A binder at this site on the ribosomal subunit interface protein of Ralstonia faces a mixed surface: hydrophobic helix side chains lie among charged and polar groups, beside a glycine-rich tail. Covering the oily parts means displacing water from their polar neighbours, which then need new partners.

Target sequence: MVTHPVEVSFQDVPYSDAIQAAVSRFAARLDRLRCGITRCRAILTSGQATKRGPRCPFTAHIEVEIPGRRLVSDTVSDIDVHVALLGAFQDMVRAMQLAGPGG

Starting nanobody: EVQLVESGGGLVQAGGSLGLSCSASGLTFFLDLMGWYRQAPGKQREFVARIVFEDHKKYADTVKGRFTISRDNAKNTVYLQMNSLKPEDTAVYYCSSQWNRDTTYWGQGTLVTVSS

Predicted complex (target, then binder):
Amino acid sequence: MVTHPVEVSFQDVPYSDAIQAAVSRFAARLDRLRCGITRCRAILTSGQATKRGPRCPFTAHIEVEIPGRRLVSDTVSDIDVHVALLGAFQDMVRAMQLAGPGG
Amino acid sequence: EVQLVESGGGLVQAGGSLGLSCSASGLTFFLDLMGWYRQAPGKQREFVARIVFEDHKKYADTVKGRFTISRDNAKNTVYLQMNSLKPEDTAVYYCSSQWNRDTTYWGQGTLVTVSS
């Protein structure tokens, strides 16, 4: 159960209930890795908005707040926004494992 | 470390159906991109299907409409239901999972043979 704010910022990316649900599930998984998370935020952007041209890569990154600090994932790009988001989540998991408790 | 184990391969006649399973172990609930690839003798491994999250699915054009990927997160298992099989579908089928952008885990493969 997630007891802290979980939000998704859609910056030139169409809103998606499926993405909201995925980020909520990510937040719950992050809580299993580290207690004390006070906020989880995913930021999704489009590299470029075009009417009919090839889609530009989407980008995603995750921000997690814990007491006294903020962890930020690397920004991940992919032509499929869902893959970009997944990559950002995977990077946050790695960052949390490398940072260890309190670090 | 993620371990992927495929099962369900075998010999089936053209027009038949076969279901493949892939069981994942380790830190598998972090690996939401699961997929199936196949490799026929003498050919490169080719994409068959992938699923991201619970329901974002993509298929190769050659299997669209005949194959269905699905997953059961409670069992850490991904499935490939193959219908209307053709001899061209004969291959070793591999389960895949992407741990991060640089690392893909592969299973050992399961052989599917479709006879005329």

Every structure here is modelled, and every verdict on binding is computed rather than measured. Numbering runs sequentially along each chain, not by an antibody scheme. Each nanobody mutant is built from and compared with the incumbent, the best design so far.

Q: Phe30 in CDR1 rests against target Val93. What does Phe30Tyr do?

A: Predicted binding is essentially unchanged, and the starting design stays. Tyr30 lies against target Arg29 instead, apparently an even trade.

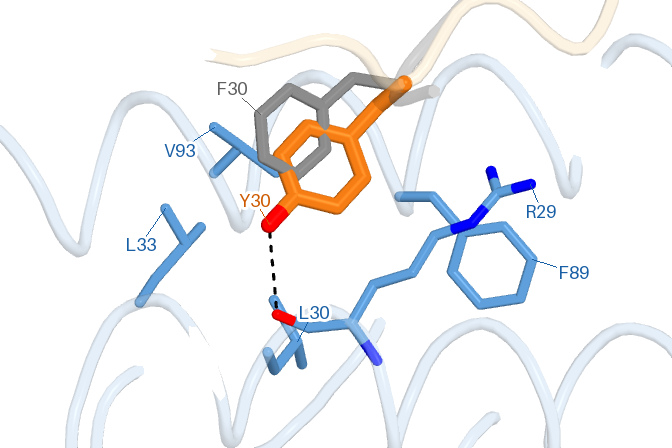
Phe30Tyr near target Arg29 and Val93, with the old side chain gray, the new orange and the target blue. Throughout, dashed lines are the polar contacts of just the one model drawn; the text counts only contacts that most of the models share.

Q: Phe30 meets target Val93, Asp32 pairs with target Arg29 and touches Leu86, and Asn100 in CDR3 grazes target Gln90 and Arg94. How does Phe30Trp/Asp32Trp/Asn100Arg fare?

A: Predicted binding is greatly improved, making this the incumbent. The binder shifts, setting Trp30 against target Phe26 and Arg29, and Trp32 against target Pro101. Arg100 forms salt bridges with target Asp74 and Asp91 and a backbone hydrogen bond with Gln90, though near positive Arg94. Binder Leu31 gains target Phe89, Gln90 and Val93. Better hydrophobic burial may contribute, but no single mutation can be credited.

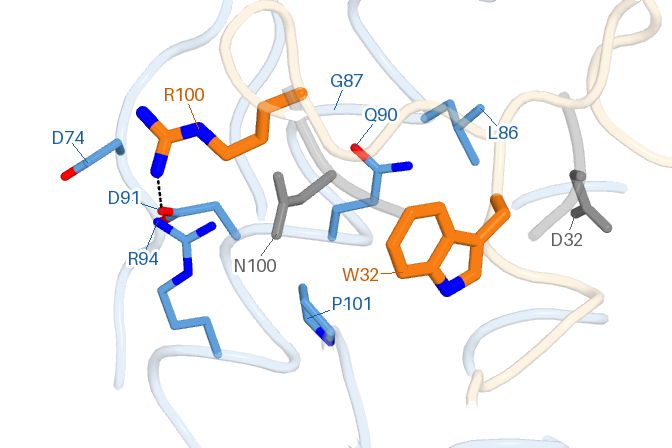
Asn100Arg and Asp32Trp with target Asp74, Asp91 and Pro101.

Q: Leu31 contacts target Phe26, Phe89 and Val93, with a backbone hydrogen bond to Gln90. What follows from Leu31Met?

A: It is expected to reduce affinity. Methionine keeps those contacts, although binder Glu54 loses its packing against target Arg25. The more flexible chain may cost more to immobilize.

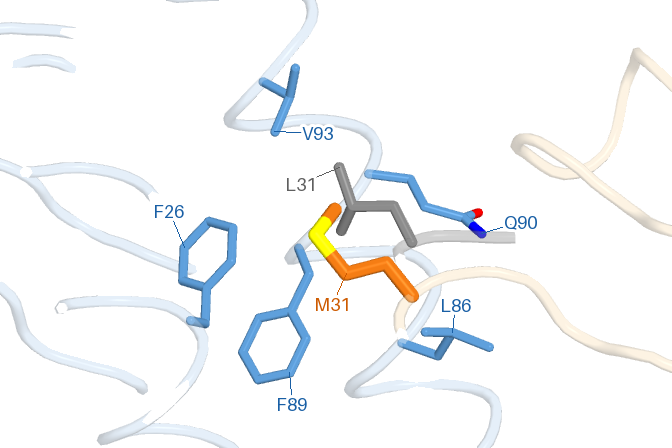
Leu31Met among target Phe26, Phe89 and Val93.

Q: Trp30 touches target Phe26 and Arg29. Gln98 and Arg100 make backbone hydrogen bonds with target Gln90, and Arg100 pairs with target Asp74 and Asp91. What about Trp30Phe/Gln98Asn/Arg100Asn?

A: Predicted binding is reduced. The ring contacts and backbone bonds survive, but the salt bridges go, as does binder Glu54's packing against target Arg25. These losses cannot be separated from the effect of the smaller ring.

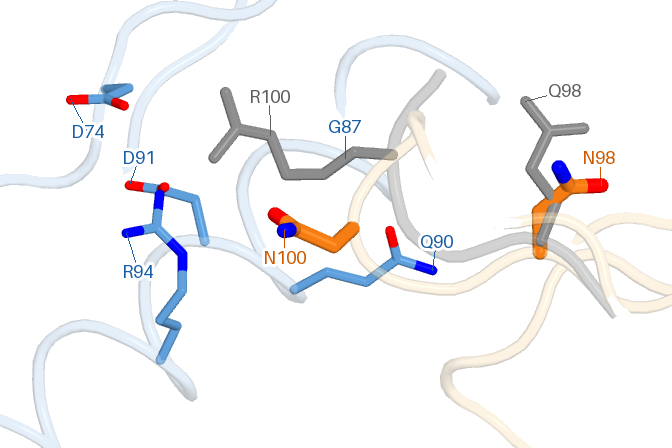
Arg100Asn and Gln98Asn near target Asp74, Gln90 and Asp91.

Q: Leu31 sits among target Phe26, Phe89 and Val93. How does Leu31Tyr compare?

A: Predicted binding is sharply reduced. Tyrosine retains target Val93 and the Gln90 bond but loses both phenylalanines, suggesting that a long, polar-tipped ring fits this patch poorly.

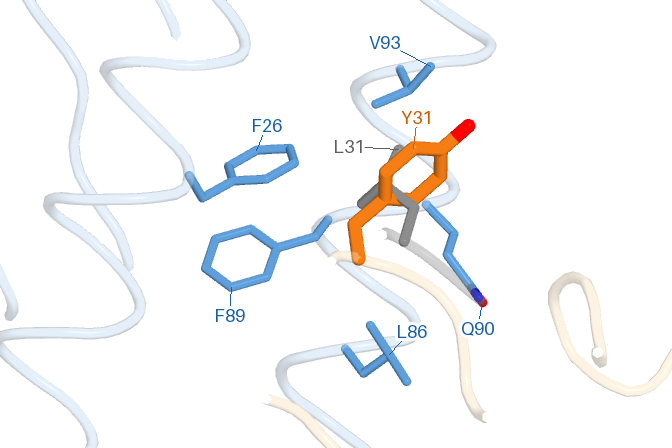
Leu31Tyr with target Phe26, Phe89 and Val93.

Q: Trp30 meets target Phe26 and Arg29, Trp32 target Pro101, and Val52 in CDR2 target His82 and Leu86. What does Trp30Phe/Trp32Asp/Val52Ile do?

A: It is expected to reduce affinity greatly. The binder shifts, Phe30 and Asp32 resume their starting contacts, and Ile52 touches only target His82. Binder Leu31 loses target Phe89, Gln90 and Val93, so the tryptophans may help position CDR1.

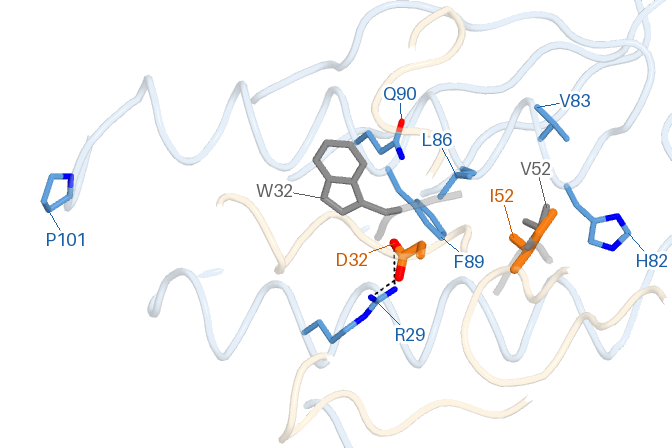
Val52Ile and Trp32Asp near target Arg29, His82 and Leu86.

Q: Trp30 and Trp32 hold those same partners, while Phe53 in CDR2 contacts target Ala22, His82, Leu85, Leu86 and Phe89. What comes of Trp30Arg/Trp32Phe/Phe53Leu?

A: Predicted binding is much reduced. Arg30 approaches target Arg29, Phe32 makes only glancing contact, and Leu53 reaches just target Ala22 and Phe26. Charge repulsion and poorer burial are both plausible causes.

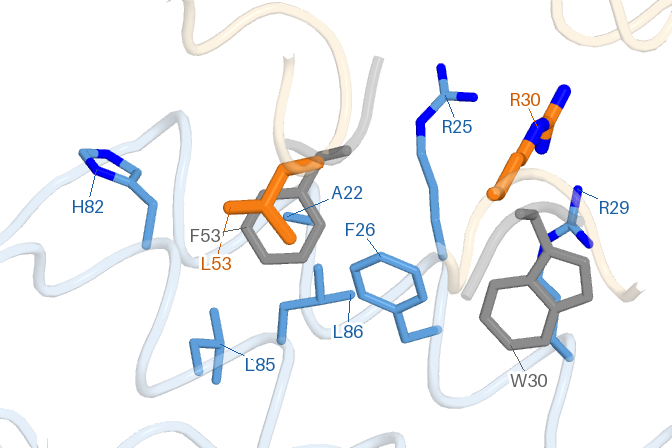
Phe53Leu and Trp30Arg with target Ala22, Phe26 and Arg29.

Q: Leu27 in CDR1 lacks a consistent partner, Trp30 meets target Phe26 and Arg29, and Trp99 in CDR3 spans target Gln90, Val93, Gly100 and Pro101. How does Leu27Ser/Trp30Leu/Trp99Val fare?

A: A large reduction in affinity is expected. All three new side chains merely skim the target, and binder Arg100 loses its bond to target Gln90. Smaller aliphatic groups probably cannot replace the broad indole rings.

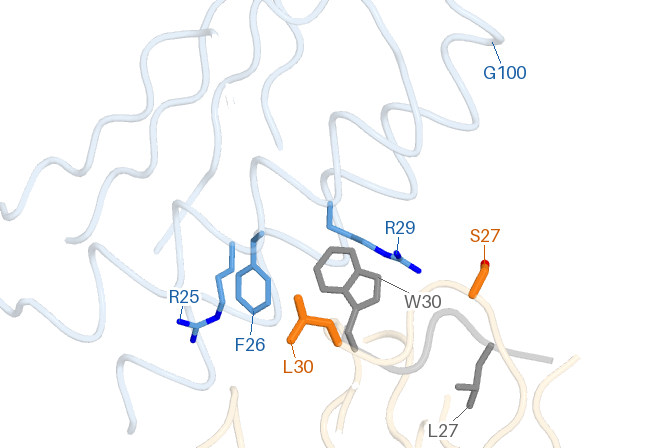
Trp30Leu and Leu27Ser near target Phe26 and Arg29.

Q: Glu54 in CDR2 lies along target Arg25 and forms salt bridges with it and Arg29. What does Glu54Asp do?

A: Predicted binding is reduced. Aspartate keeps only the bridge to target Arg25. With the same charge but one methylene fewer, it seems too short to serve both arginines.

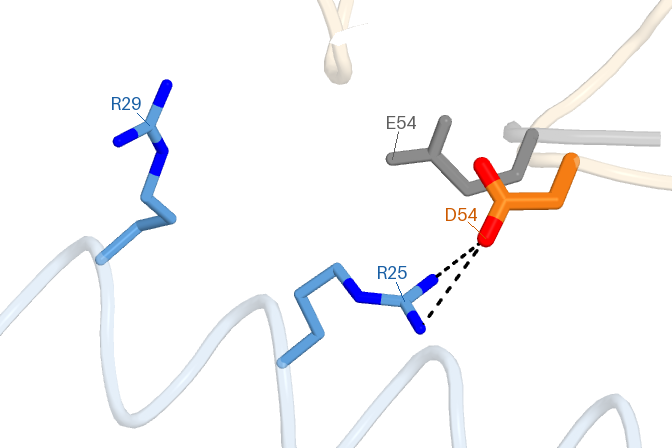
Glu54Asp with target Arg25 and Arg29.

Q: Gly26 in CDR1 has no regular target partner. What about Gly26Arg?

A: Predicted binding is about unchanged, and the incumbent stays. Arginine finds no partner either, presumably remaining in solvent.

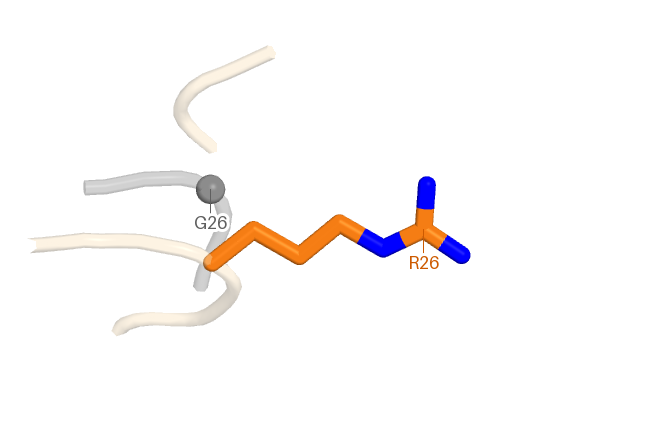
Gly26Arg, with no target residue close enough to draw.

Q: Gly26 stands clear, Trp32 touches target Pro101, and Glu54 pairs with target Arg25 and Arg29. What follows from Gly26Ser/Trp32Asp/Glu54Leu?

A: This mutant is expected to reduce affinity sharply. Ser26 stays clear, Asp32 grazes target Leu86 and Gln90, and Leu54 scarcely reaches target Arg25. The lost salt bridges and proline contact probably both matter.

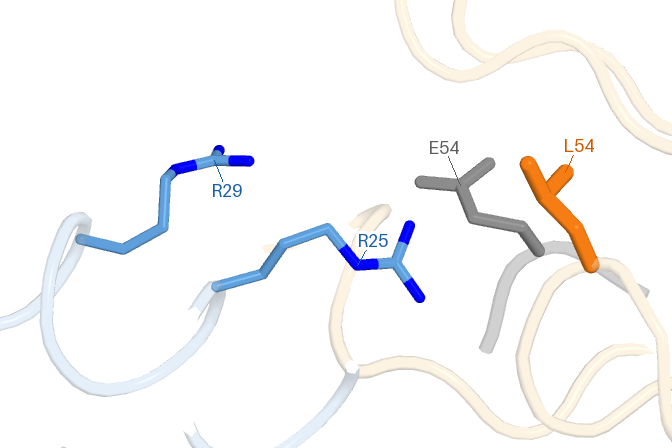
Glu54Leu beside target Arg25 and Arg29.

Q: Val52 rests on target His82 and Leu86, and Trp99 on target Gln90, Val93, Gly100 and Pro101. How does Val52Tyr/Trp99Leu compare?

A: Predicted binding is greatly reduced. The complex cannot be modelled reliably, so contacts offer no explanation.

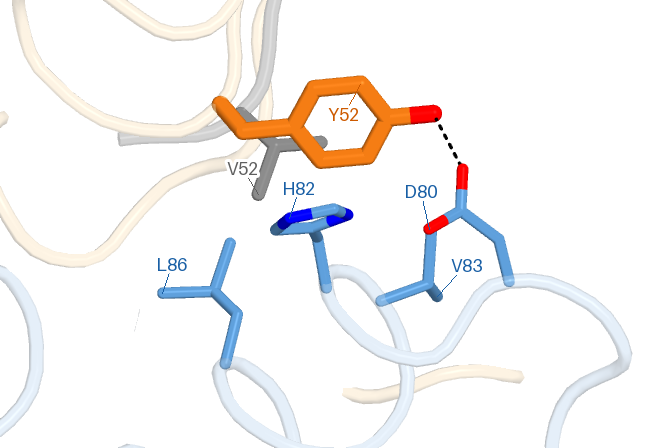
Val52Tyr with target His82 and Leu86.

Q: Thr28 in CDR1 brushes target Ala99. What does Thr28Ile do?

A: It is expected to enhance affinity and joins the incumbent. Ile28 and binder Trp99 both settle against target Ala99, and binder Asp102 gains a salt bridge with target Arg94. A larger, nonpolar side chain probably suits the alanine's methyl group better.

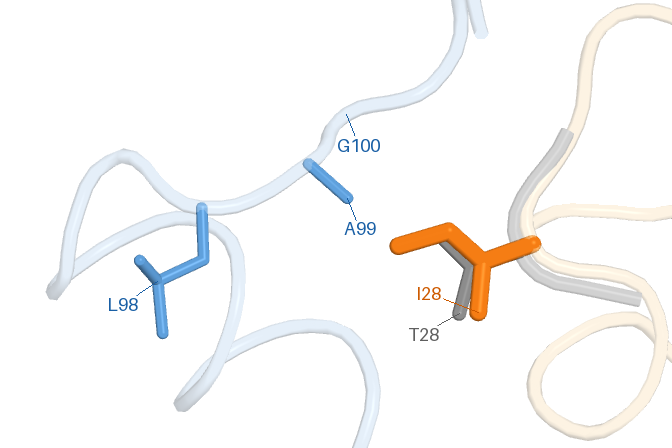
Thr28Ile near target Leu98, Ala99 and Gly100.

Q: Trp99 covers target Gln90 and Ala99 through Pro101, while Arg101 in CDR3 grazes target Ser77. What comes of Trp99Leu/Arg101Tyr?

A: Predicted binding is strongly reduced. Tyr101 hydrogen-bonds to target Asp91 and touches Arg94, but Leu99 keeps only target Gln90. Binder Ile28 and Trp32 also release the target's tail, a loss that likely outweighs the gains.

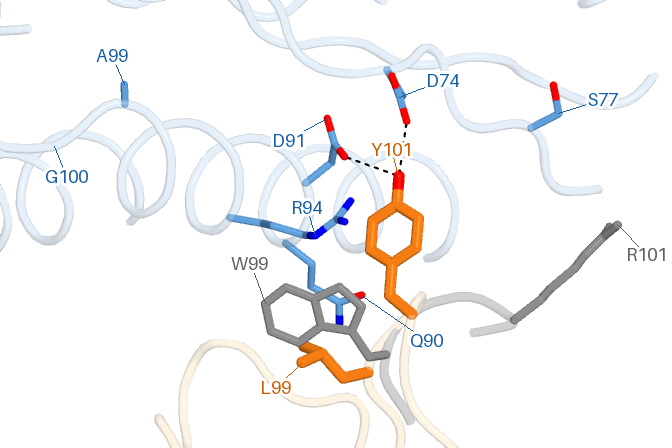
Trp99Leu and Arg101Tyr with target Gln90, Asp91 and Arg94.

Q: Leu27 skims target Gly103, and Tyr105 in CDR3 hydrogen-bonds to the backbone of target Pro101. How does Leu27Ala/Tyr105Thr fare?

A: Expected affinity is far lower. Neither replacement holds the target, and binder Ile28 and Trp99 lose target Ala99. The larger originals may help steady the tail.

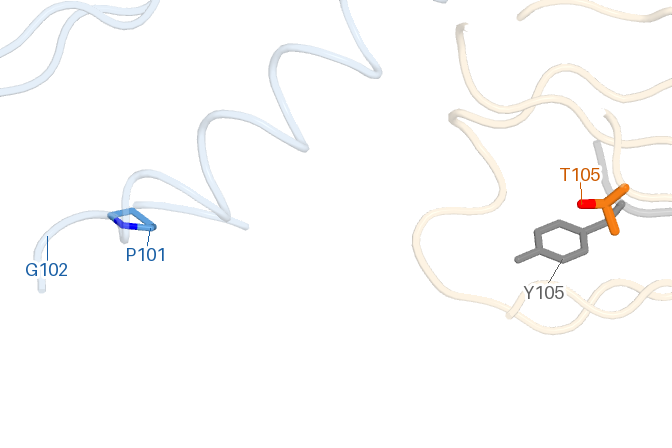
Tyr105Thr near target Pro101 and Gly102.

Q: Val52 contacts target His82 and Leu86, Glu54 target Arg25 and Arg29, and Thr103 in CDR3 target Pro101. What about Val52Asn/Glu54Pro/Thr103Tyr?

A: Predicted binding is much reduced. Asn52 hydrogen-bonds to the backbone of target His82, Pro54 touches target Ala22 and Arg25, and Tyr103 keeps target Pro101. The likely costs are the missing salt bridges and binder Phe53's move away from target Ala22 and His82.

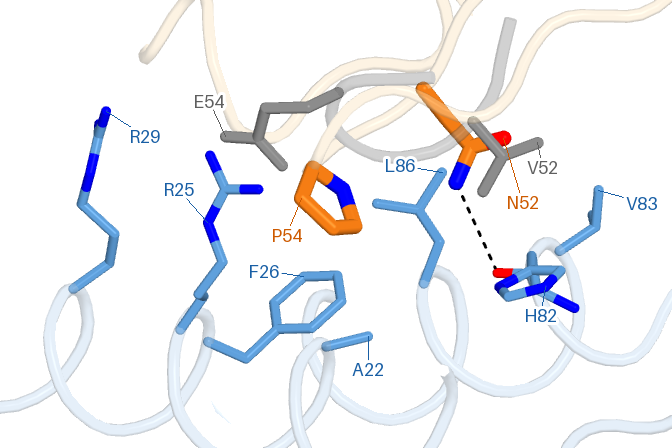
Glu54Pro and Val52Asn with target Arg25, Arg29 and His82.

Q: Leu31 meets target Phe89, Gln90 and Val93, Arg50 in CDR2 pairs with target Asp80, and Arg100 with target Asp74 and Asp91. What does Leu31Val/Arg50Pro/Arg100Ser do?

A: It is expected to reduce affinity greatly. No dependable arrangement emerges, leaving the cause open, though proline could distort the strand leading into CDR2.

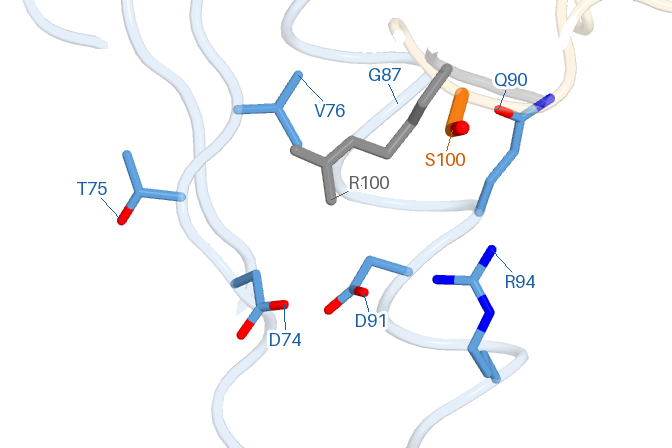
Arg100Ser near target Asp74, Gln90 and Asp91.

Q: Trp30 lies against target Phe26 and Arg29, and Thr103 against target Pro101. How does Trp30Phe/Thr103Glu compare?

A: Predicted binding is sharply reduced. Phe30 keeps both partners and adds target Arg25, but Glu103 disengages, and binder Leu31 loses packing against target Gln90 and Val93. A charge may suit the proline poorly, or the smaller ring may unsettle CDR1.

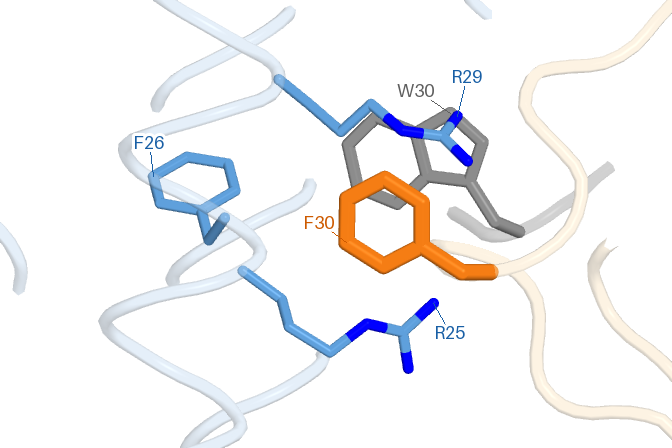
Trp30Phe with target Arg25, Phe26 and Arg29.

Q: Arg50 pairs with target Asp80, while Arg100 bridges target Asp74 and Asp91, bonds to Gln90 and sits near Arg94. What follows from Arg50Tyr/Arg100Gly?

A: Predicted binding is improved, and both mutations are kept. Tyr50 hydrogen-bonds to target Asp80 and touches Val83, Gly100 preserves the backbone bond to target Gln90, and binder His56 gains packing against target Asp80. Added burial and less repulsion from target Arg94 may outweigh the lost salt bridges and binder Ile28's lost contact, but neither mutation is tested alone.

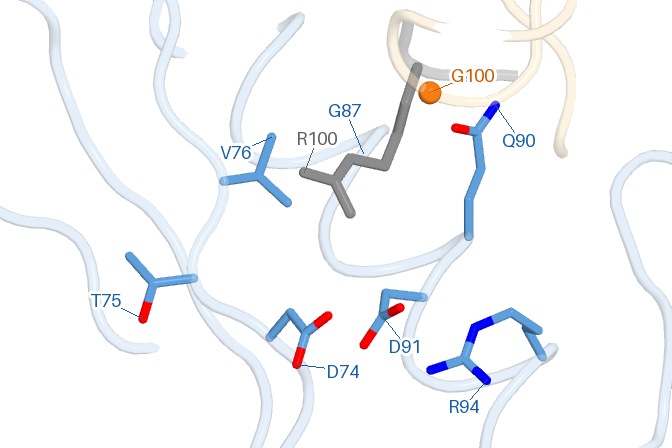
Arg100Gly near target Asp74, Gln90, Asp91 and Arg94.

The best design overall is Thr28Ile/Phe30Trp/Asp32Trp/Arg50Tyr/Asn100Gly, with a confidently modelled interface and predicted binding far better than the start's.

Final sequence: EVQLVESGGGLVQAGGSLGLSCSASGLIFWLWLMGWYRQAPGKQREFVAYIVFEDHKKYADTVKGRFTISRDNAKNTVYLQMNSLKPEDTAVYYCSSQWGRDTTYWGQGTLVTVSS

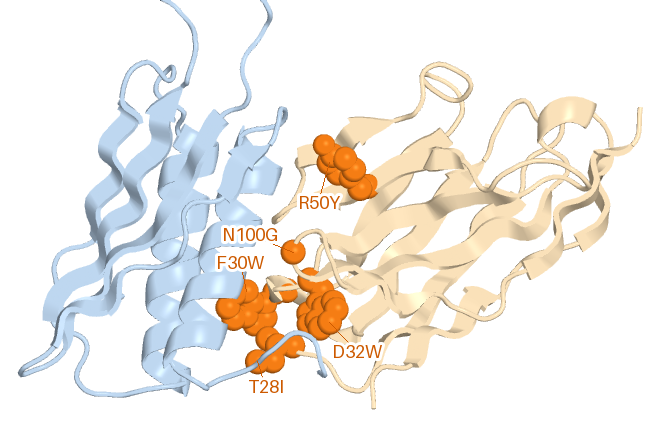
The final complex, with the target pale blue, the binder pale orange and side chains that differ from the start as orange spheres.

The predictions favor a hydrophobic core on the target's helices, built from binder Trp30, Leu31, Val52 and Phe53, with leucine preferred to methionine or tyrosine at 31. Around it, they favor a glutamate at 54 that reaches target Arg25 and Arg29, hydrogen bonds from Tyr50 and His56 to target Asp80, and backbone bonds from positions 31, 98 and 100 to target Gln90. Binder Trp32, Trp99, Thr103 and Tyr105 hold the tail around target Pro101, and isoleucine is favored over threonine at 28, although its contact does not persist.

Salt bridges from binder positions 50 and 100 appear dispensable. The predictions disfavor shortening the acid at 54, and they disfavor combinations that remove it, shrink the interface aromatics or put a positive charge beside target Arg29.